Recognition of small nuclear ribonucleoprotein E by a designed antibody

Small nuclear ribonucleoprotein E is one of the Sm proteins that form a ring around spliceosomal RNA. The site studied here spanned a helix, neighboring strands and their loops, and the binder was an antibody Fv. Structures and outcomes alike came from computation, not from experiment.

Target sequence: MSSKQTKQTNLPPINLIFKFLQQSSVVTIWLYEQTQSRIQGKIRGFDEFMNIVIDDAVELSNGKKSELGRILLKGDNITLISSLDV

Starting antibody: VH: QVQLQQSGPEVVKPGASVKMSCKASGYTFTRNVMHWVRQKPGQGLDWIGYIFPRYDIIDYDEKFKGKATLTSDTSTSTAYMELSSLRSEDTAVYYCARQSVLPDEIGFLDYWGQGTLVTVSS VL: DIVMTQSPDSLAVSLGERVTMNCKSSQSLQYNSDGENLLAWYQQKPGQSPKLLIYWASTRASGVPDRFSGSGSGTDFTLTISSVQAEDVAVYYCQQNSVPLTFGGGTKLEIK

Modelled complex:
Amino acid sequence: MSSKQTKQTNLPPINLIFKFLQQSSVVTIWLYEQTQSRIQGKIRGFDEFMNIVIDDAVELSNGKKSELGRILLKGDNITLISSLDV
Amino acid sequence: QVQLQQSGPEVVKPGASVKMSCKASGYTFTRNVMHWVRQKPGQGLDWIGYIFPRYDIIDYDEKFKGKATLTSDTSTSTAYMELSSLRSEDTAVYYCARQSVLPDEIGFLDYWGQGTLVTVSS
Amino acid sequence: DIVMTQSPDSLAVSLGERVTMNCKSSQSLQYNSDGENLLAWYQQKPGQSPKLLIYWASTRASGVPDRFSGSGSGTDFTLTISSVQAEDVAVYYCQQNSVPLTFGGGTKLEIK
Repeated sequence: MSSKQTKQTNLPPINLIFKFLQQSSVVTIWLYEQTQSRIQGKIRGFDEFMNIVIDDAVELSNGKKSELGRILLKGDNITLISSLDV
Repeated sequence: QVQLQQSGPEVVKPGASVKMSCKASGYTFTRNVMHWVRQKPGQGLDWIGYIFPRYDIIDYDEKFKGKATLTSDTSTSTAYMELSSLRSEDTAVYYCARQSVLPDEIGFLDYWGQGTLVTVSS
Repeated sequence: DIVMTQSPDSLAVSLGERVTMNCKSSQSLQYNSDGENLLAWYQQKPGQSPKLLIYWASTRASGVPDRFSGSGSGTDFTLTISSVQAEDVAVYYCQQNSVPLTFGGGTKLEIK
């Protein structure tokens, strides 16, 4: 699966992102073509293009944690968002 | 300054429909969520649903599905609620209230309209 | 749906007294490990719309006097008025802020 449509179908519906924002849930975010790393943090806001503001962001890669603070993620780079609560 | 101005009171007969409005000013209407809340005389607050105007995303509490219809007009920054098949137990004040989804703004119901009284009597 | 239970239903106090009212949720309102609780308090004076007093369980909204404070976490929350004033006569509602939104039944404050 390499089509532009496949990447777009992996993004969650905007109402699920709204739920994560409301709850201040810690989410795990997977980025396009970065299979060995992920971002964790709290969603604080978004725009009409699914650019997402993440607070208390950390990058997790190969067992290492890097603190990133507040970041903006462009929606085109996101492949998956999941709740941390398990 | 954020303001939510609701339409005036309605007196209607059982079985009728009513459509009320909530005009927003002082903020970007399309980038915020508008909630609707019912308060029956002498009673507490019941959440009805919300509309997210930018995306036209709408959700209802289960007990208001089929009763309430939420719409918006982004060109006039106005949210609407239509209530159908009204009965005497629908007599209440109906509020609109906004919720921001912008970073660094309050993500709770921080501004409320003045309420629209709907009276259903025969 | 998350059930919000407030107590007491009503109370009457003298001016200047400290008032405490409680709110319980049927499940935890803390959705992260940072202690952020999805709980708000509203004040509704007679004939008026509700007004946001407290959000995130303990943060005062702009313009709310210092005598109002919120506390608690998880399922148990408290609104305190340190020295009641005449203008504090109202019904106070707690609200959990995850869709579907739910409100407590209210606590009516009166001056005796």

Numbering is sequential along each chain. Numbered antibody residues are marked heavy-chain or light-chain, and all others belong to the target. At the outset, the heavy chain covered Ile14, Phe18 and Phe46 and formed salt bridges with Glu48 and Arg70, while the light chain met Gln22, Gln23, Ser24, Lys42 and Arg44. Each mutant carried one edit to the running best, initially the starting antibody.

The first mutant changed heavy-chain Arg54 to Tyr, in CDR-H2, where the arginine lay against Glu48. The predicted verdict on binding was neutral, and the edit was not kept. Tyrosine still touched Glu48 and also reached Gln5, suggesting that a positive charge was not essential here.

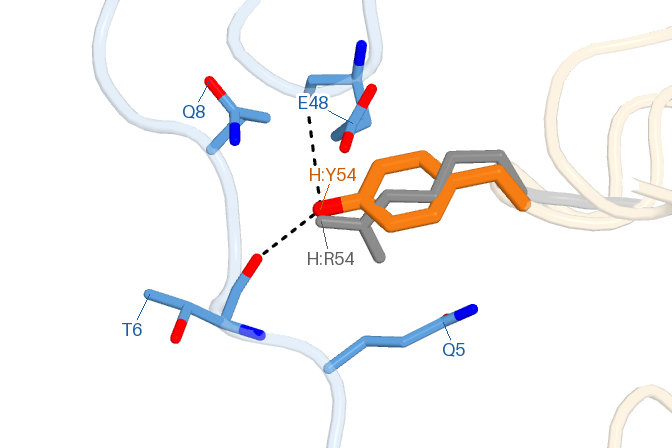
Heavy-chain Arg54 to Tyr near Gln5 and Glu48, with the old side chain gray, the new one orange and target residues blue. Only one of the repeated predictions is pictured each time, with dashes for its possible hydrogen bonds; the text goes by what most predictions agree on, which may be fewer bonds.

Heavy-chain Val33 to Pro altered a CDR-H1 residue that rested on Phe18. According to the model, this likely diminished binding, and valine stayed. The mutant could not be placed reliably on the target. Proline lacks an amide hydrogen and restricts the backbone, so it may have distorted the support for the Phe18 contact.

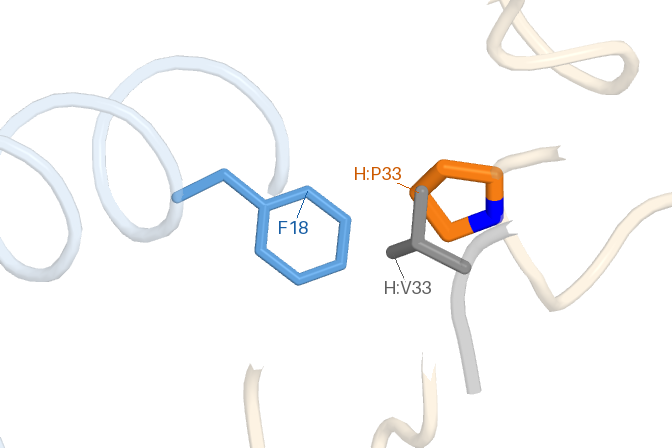
Heavy-chain Val33 to Pro, shown with Phe18.

Light-chain Val99 to Gly removed a CDR-L3 side chain that grazed Gln22. With glycine in place, the target was predicted to be engaged less well than by the running best, and the edit was dropped. No dependable pose emerged. So small a contact hardly explained the loss, although glycine may have loosened the loop.

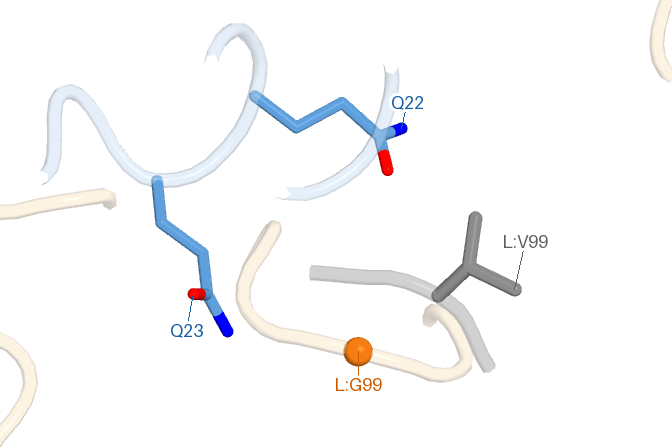
Light-chain Val99 to Gly, shown with Gln22 and Gln23.

Light-chain Ser98 to Lys, also in CDR-L3, replaced a hydrogen-bond partner of Gln23. Once lysine was in the sequence, predicted affinity was far higher, and this mutant became the running best. The lysine lay against Ser24, and the antibody shifted on the target. Heavy-chain Tyr50 gained Gln22, heavy-chain Phe52 gained Phe18, and heavy-chain Ile57 moved from Ile14 to Asn15. Heavy-chain Arg54 left Glu48, and heavy-chain Tyr55 lost its bond to the Asp47 backbone. Since lysine formed no salt bridge, the benefit probably came from reseating the whole interface.

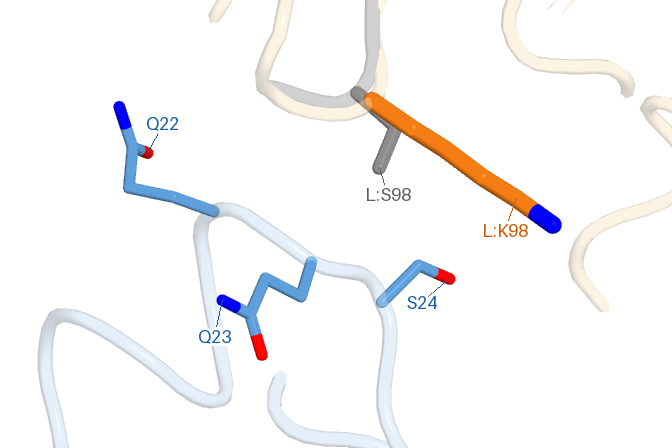
Light-chain Ser98 to Lys, shown with Gln22, Gln23 and Ser24.

Light-chain Leu38 to Ser shortened a CDR-L1 residue that now only brushed Ser24. With this edit included, the binder was expected to fall far short of the running best, so leucine remained. Serine hydrogen-bonded to the Gln22 backbone, but light-chain Tyr31 lost its hold on Asp55. The leucine may have mattered chiefly as a support for its loop.

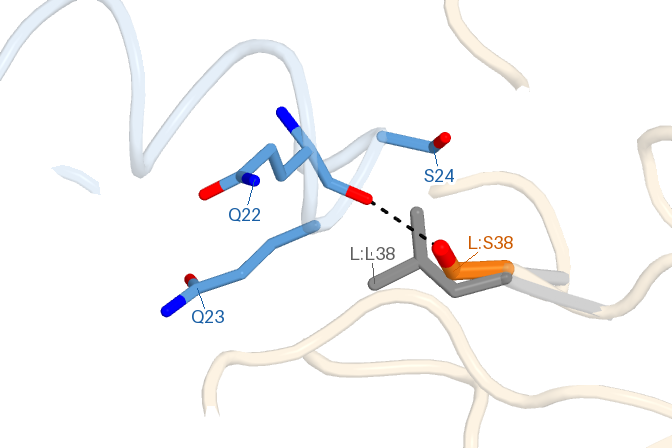
Light-chain Leu38 to Ser, shown with Gln22, Gln23 and Ser24.

Heavy-chain Leu102 to Phe enlarged a CDR-H3 residue that leaned on Asp47. The computed verdict was unfavorable, and the edit was set aside. Phenylalanine found no lasting partner, and neighboring heavy-chain Val101 lost Leu21 and Phe46, including its backbone hydrogen bond. The ring apparently displaced the loop, at a cost not repaid by new links from heavy-chain Arg54 to Glu48 and light-chain Asn32 to Asp55.

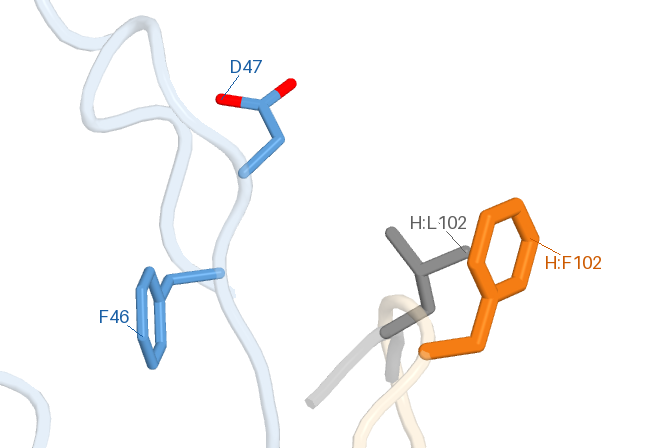
Heavy-chain Leu102 to Phe, shown with Phe46 and Asp47.

Light-chain Leu38 to Phe returned to the residue that skimmed Ser24. The model indicated that binding was likely much diminished, and leucine again remained. The ring packed against Ser24, while heavy-chain Tyr50 lost Gln22. Because both a small polar residue and a larger aromatic one fared badly, the position seemed to depend on leucine's particular size and shape.

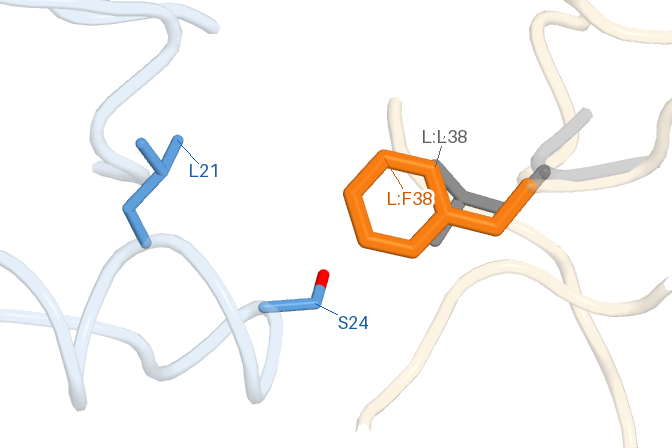
Light-chain Leu38 to Phe, shown with Leu21 and Ser24.

Light-chain Asn97 to Tyr changed a CDR-L3 residue in marginal contact with Gln22. With tyrosine in place, predicted engagement was far poorer, and the edit was discarded. Tyrosine came no closer to engaging Gln22. Despite gains at Ile14 and Asp55 elsewhere, heavy-chain Val101 lost Phe18, Leu21 and its backbone bond to Phe46. The added bulk may have disturbed CDR-H3 from within the antibody.

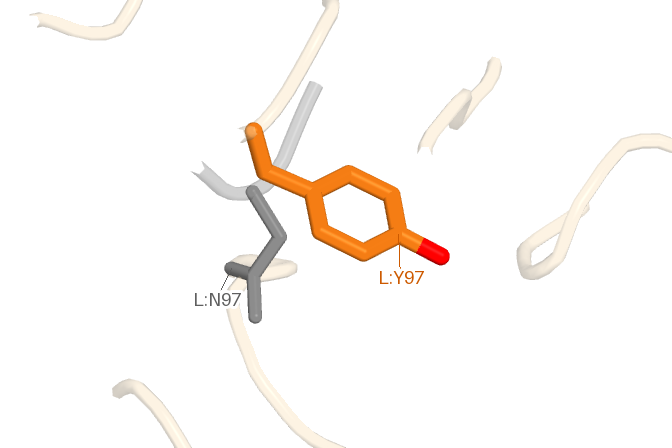
Light-chain Asn97 to Tyr, with no target residue near enough to draw.

Heavy-chain Ile57 to Val trimmed a CDR-H2 side chain that covered Asn15 and Phe18. Once it was shortened, computed affinity was much lower, and isoleucine was retained. Valine kept Asn15 but exchanged Phe18 for Ile14. Light-chain Lys98 picked up Gln23, while contacts with Leu21, Gln22 and Asp55 were lost elsewhere. Isoleucine's exact fit against the helix probably helped to set the pose.

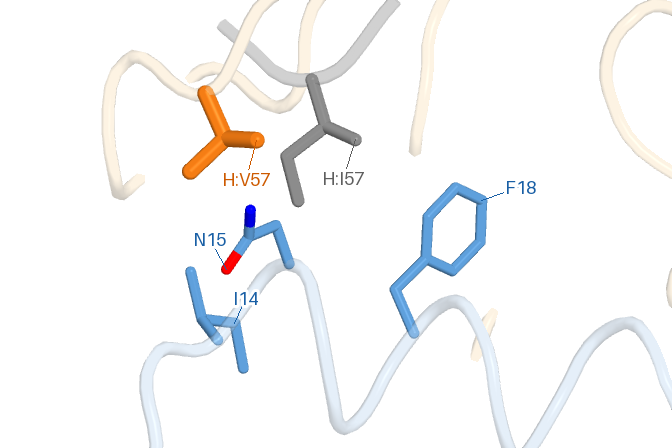
Heavy-chain Ile57 to Val, shown with Ile14, Asn15 and Phe18.

Heavy-chain Tyr50 to Ile replaced a CDR-H2 ring that touched Phe18 and Gln22. With this edit included, the binder was expected to track the running best closely, and tyrosine stayed. Isoleucine kept only Phe18, implying that neither the ring nor its contact with Gln22 contributed much.

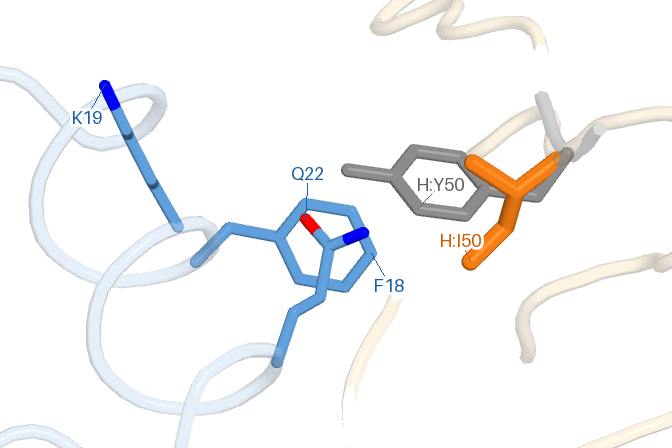
Heavy-chain Tyr50 to Ile, shown with Phe18, Lys19 and Gln22.

Heavy-chain Ile57 to Leu rearranged the side chain lying over Asn15 and Phe18 without changing its size. The predicted verdict was strongly unfavorable, and the edit was rejected. The model settled on no reliable pose. Leucine lacks isoleucine's branch beside the backbone, and valine lacks its reach, so the position appeared to need both.

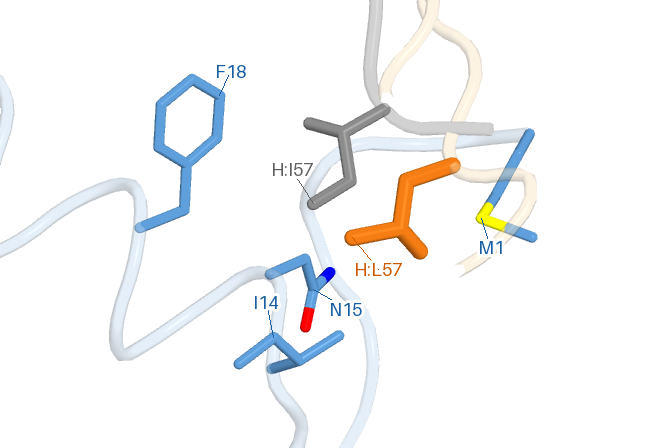
Heavy-chain Ile57 to Leu, shown with Ile14, Asn15 and Phe18.

Light-chain Tyr31 to Phe removed a hydroxyl in CDR-L1. The tyrosine lay on Lys42 and Asp55, hydrogen-bonded to Asp55 and the Ile43 backbone, and bonded to Lys42 through its own backbone. By the model's account, the edit likely enhanced binding, and the mutant became the running best. Phenylalanine gave up the side-chain hydrogen bonds, kept the rest and added Ser24, while light-chain Asn32 took over bonding to Asp55. The ring may have settled better without a hydroxyl to accommodate.

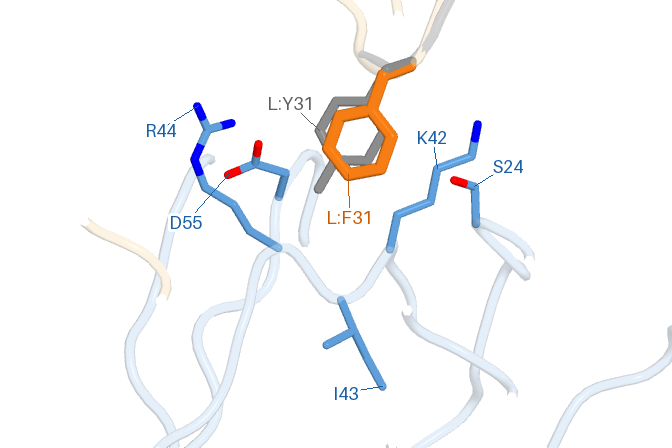
Light-chain Tyr31 to Phe, shown with Ser24, Lys42, Ile43 and Asp55.

Light-chain Glu36 to Lys reversed a CDR-L1 charge that formed salt bridges with Arg44 and Arg70 but also sat near the acidic Asp55. With lysine in place, the target was predicted to be held less well, and glutamate was kept. The bridges vanished and lysine faced the like charge of Arg44, although light-chain Phe31 gained packing there. Attraction to the arginines seemed to outweigh any repulsion from Asp55.

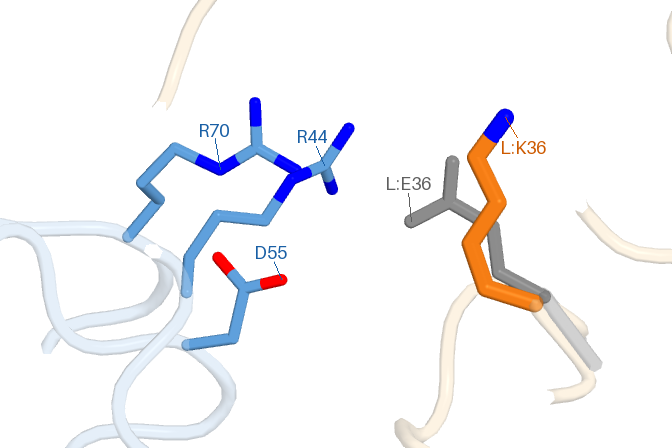
Light-chain Glu36 to Lys, shown with Arg44, Asp55 and Arg70.

Light-chain Asn37 to Gln lengthened a CDR-L1 residue with no persistent target contact. After the edit, predicted affinity was essentially unchanged, and the running best stood. Glutamine also stayed clear of the target, which presumably made this conservative change easy to absorb.

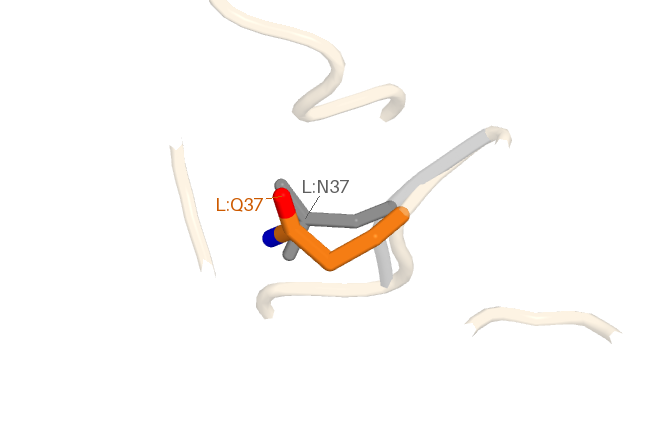
Light-chain Asn37 to Gln, with no target residue within drawing range.

Light-chain Phe31 to Leu replaced the ring that spanned Ser24, Lys42 and Asp55. Carrying leucine, the binder was expected to underperform the running best by a wide margin, and phenylalanine stayed. Leucine preserved the packing and backbone bond at Lys42 but reached neither Ser24 nor Asp55. A new salt bridge from light-chain Asp34 to Arg70 did not compensate. Taken with tyrosine, this suggested a preference for a broad, flat, nonpolar side chain.

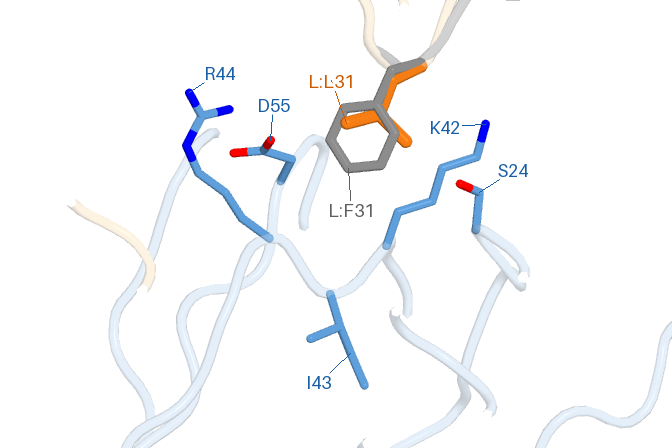
Light-chain Phe31 to Leu, shown with Ser24, Lys42 and Asp55.

Heavy-chain Pro103 to His altered a CDR-H3 residue nestled against Gly45, Phe46 and Val53. The modelled verdict was unfavorable, and proline was retained. Histidine made no lasting contact. Heavy-chain Ile106 moved onto Leu21 and Arg44, but heavy-chain Val101 lost Phe18 and Leu21, and heavy-chain Phe52 lost Phe46. Proline probably both fitted this nonpolar patch and held the loop in shape.

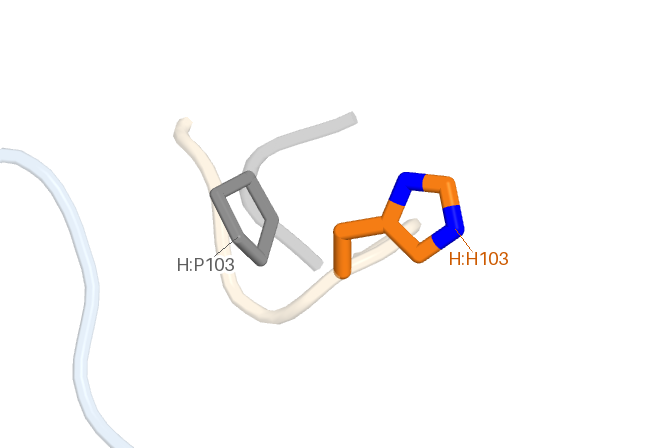
Heavy-chain Pro103 to His, with no target residue close enough to show.

Heavy-chain Tyr50 to Pro replaced a ring that by now touched only Phe18. The model suggested little effect on binding, and the edit was not adopted. Proline had no consistent target contact. As with isoleucine, the tyrosine appeared dispensable, perhaps because other heavy-chain residues already surrounded Phe18.

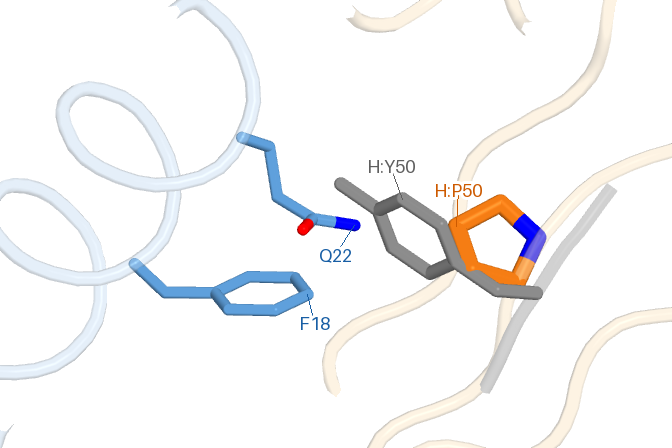
Heavy-chain Tyr50 to Pro, shown with Phe18 and Gln22.

Light-chain Ser33 to Asn changed a CDR-L1 residue that hydrogen-bonded to Asp56 through both backbone and side chain. With asparagine in place, predicted engagement matched that of the running best, and serine stayed. The backbone bond survived and packing replaced the side-chain bond, so the hydroxyl seemed inessential.

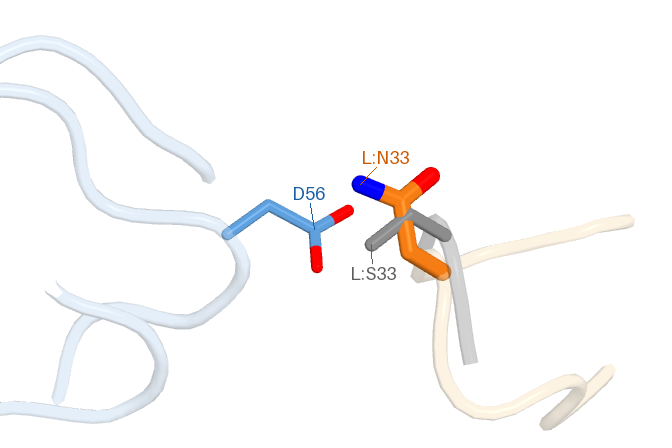
Light-chain Ser33 to Asn, shown with Asp56.

The best design overall combined light-chain Ser98 to Lys with light-chain Tyr31 to Phe. Its predicted binding was far better than that of the starting antibody, and its interface was modelled with confidence.

Final antibody: VH: QVQLQQSGPEVVKPGASVKMSCKASGYTFTRNVMHWVRQKPGQGLDWIGYIFPRYDIIDYDEKFKGKATLTSDTSTSTAYMELSSLRSEDTAVYYCARQSVLPDEIGFLDYWGQGTLVTVSS VL: DIVMTQSPDSLAVSLGERVTMNCKSSQSLQFNSDGENLLAWYQQKPGQSPKLLIYWASTRASGVPDRFSGSGSGTDFTLTISSVQAEDVAVYYCQQNKVPLTFGGGTKLEIK

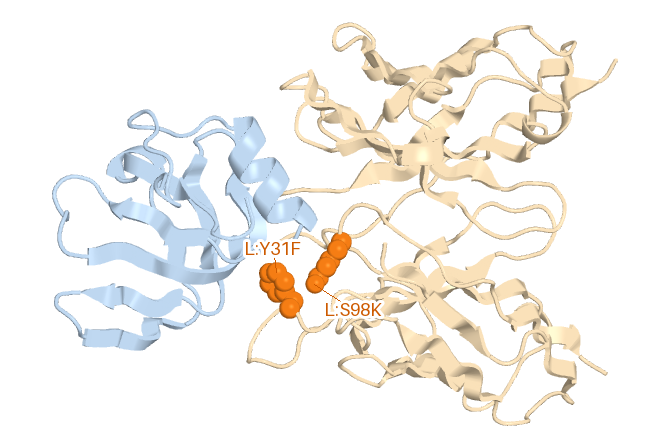
The final complex, with the target pale blue, the binder pale orange and the side chains that differ from the start as orange spheres.

The predictions favored closely fitted nonpolar side chains over Phe18, Leu21, Phe46 and Val53 and their neighbors. Heavy-chain Val33 and Ile57 met the helix, while heavy-chain Val101, Leu102 and Pro103 lay along the strand, anchored by a backbone hydrogen bond to Phe46. On the polar side, they favored light-chain Lys98 beside Ser24, a ring without a hydroxyl at light-chain 31 across Lys42 and Asp55, and an acidic light-chain 36 facing Arg44 and Arg70. Heavy-chain 50 and 54 and light-chain 33 and 37 tolerated the replacements tried.

The predictions argued against proline at heavy-chain 33, even conservative changes at heavy-chain 57, added bulk at heavy-chain 102 or 103, loss of the ring at light-chain 31, and a positive charge facing the arginines. They also favored preserving light-chain Leu38, Asn97 and Val99, which had little contact with the target when edited but may have held the binding loops in position.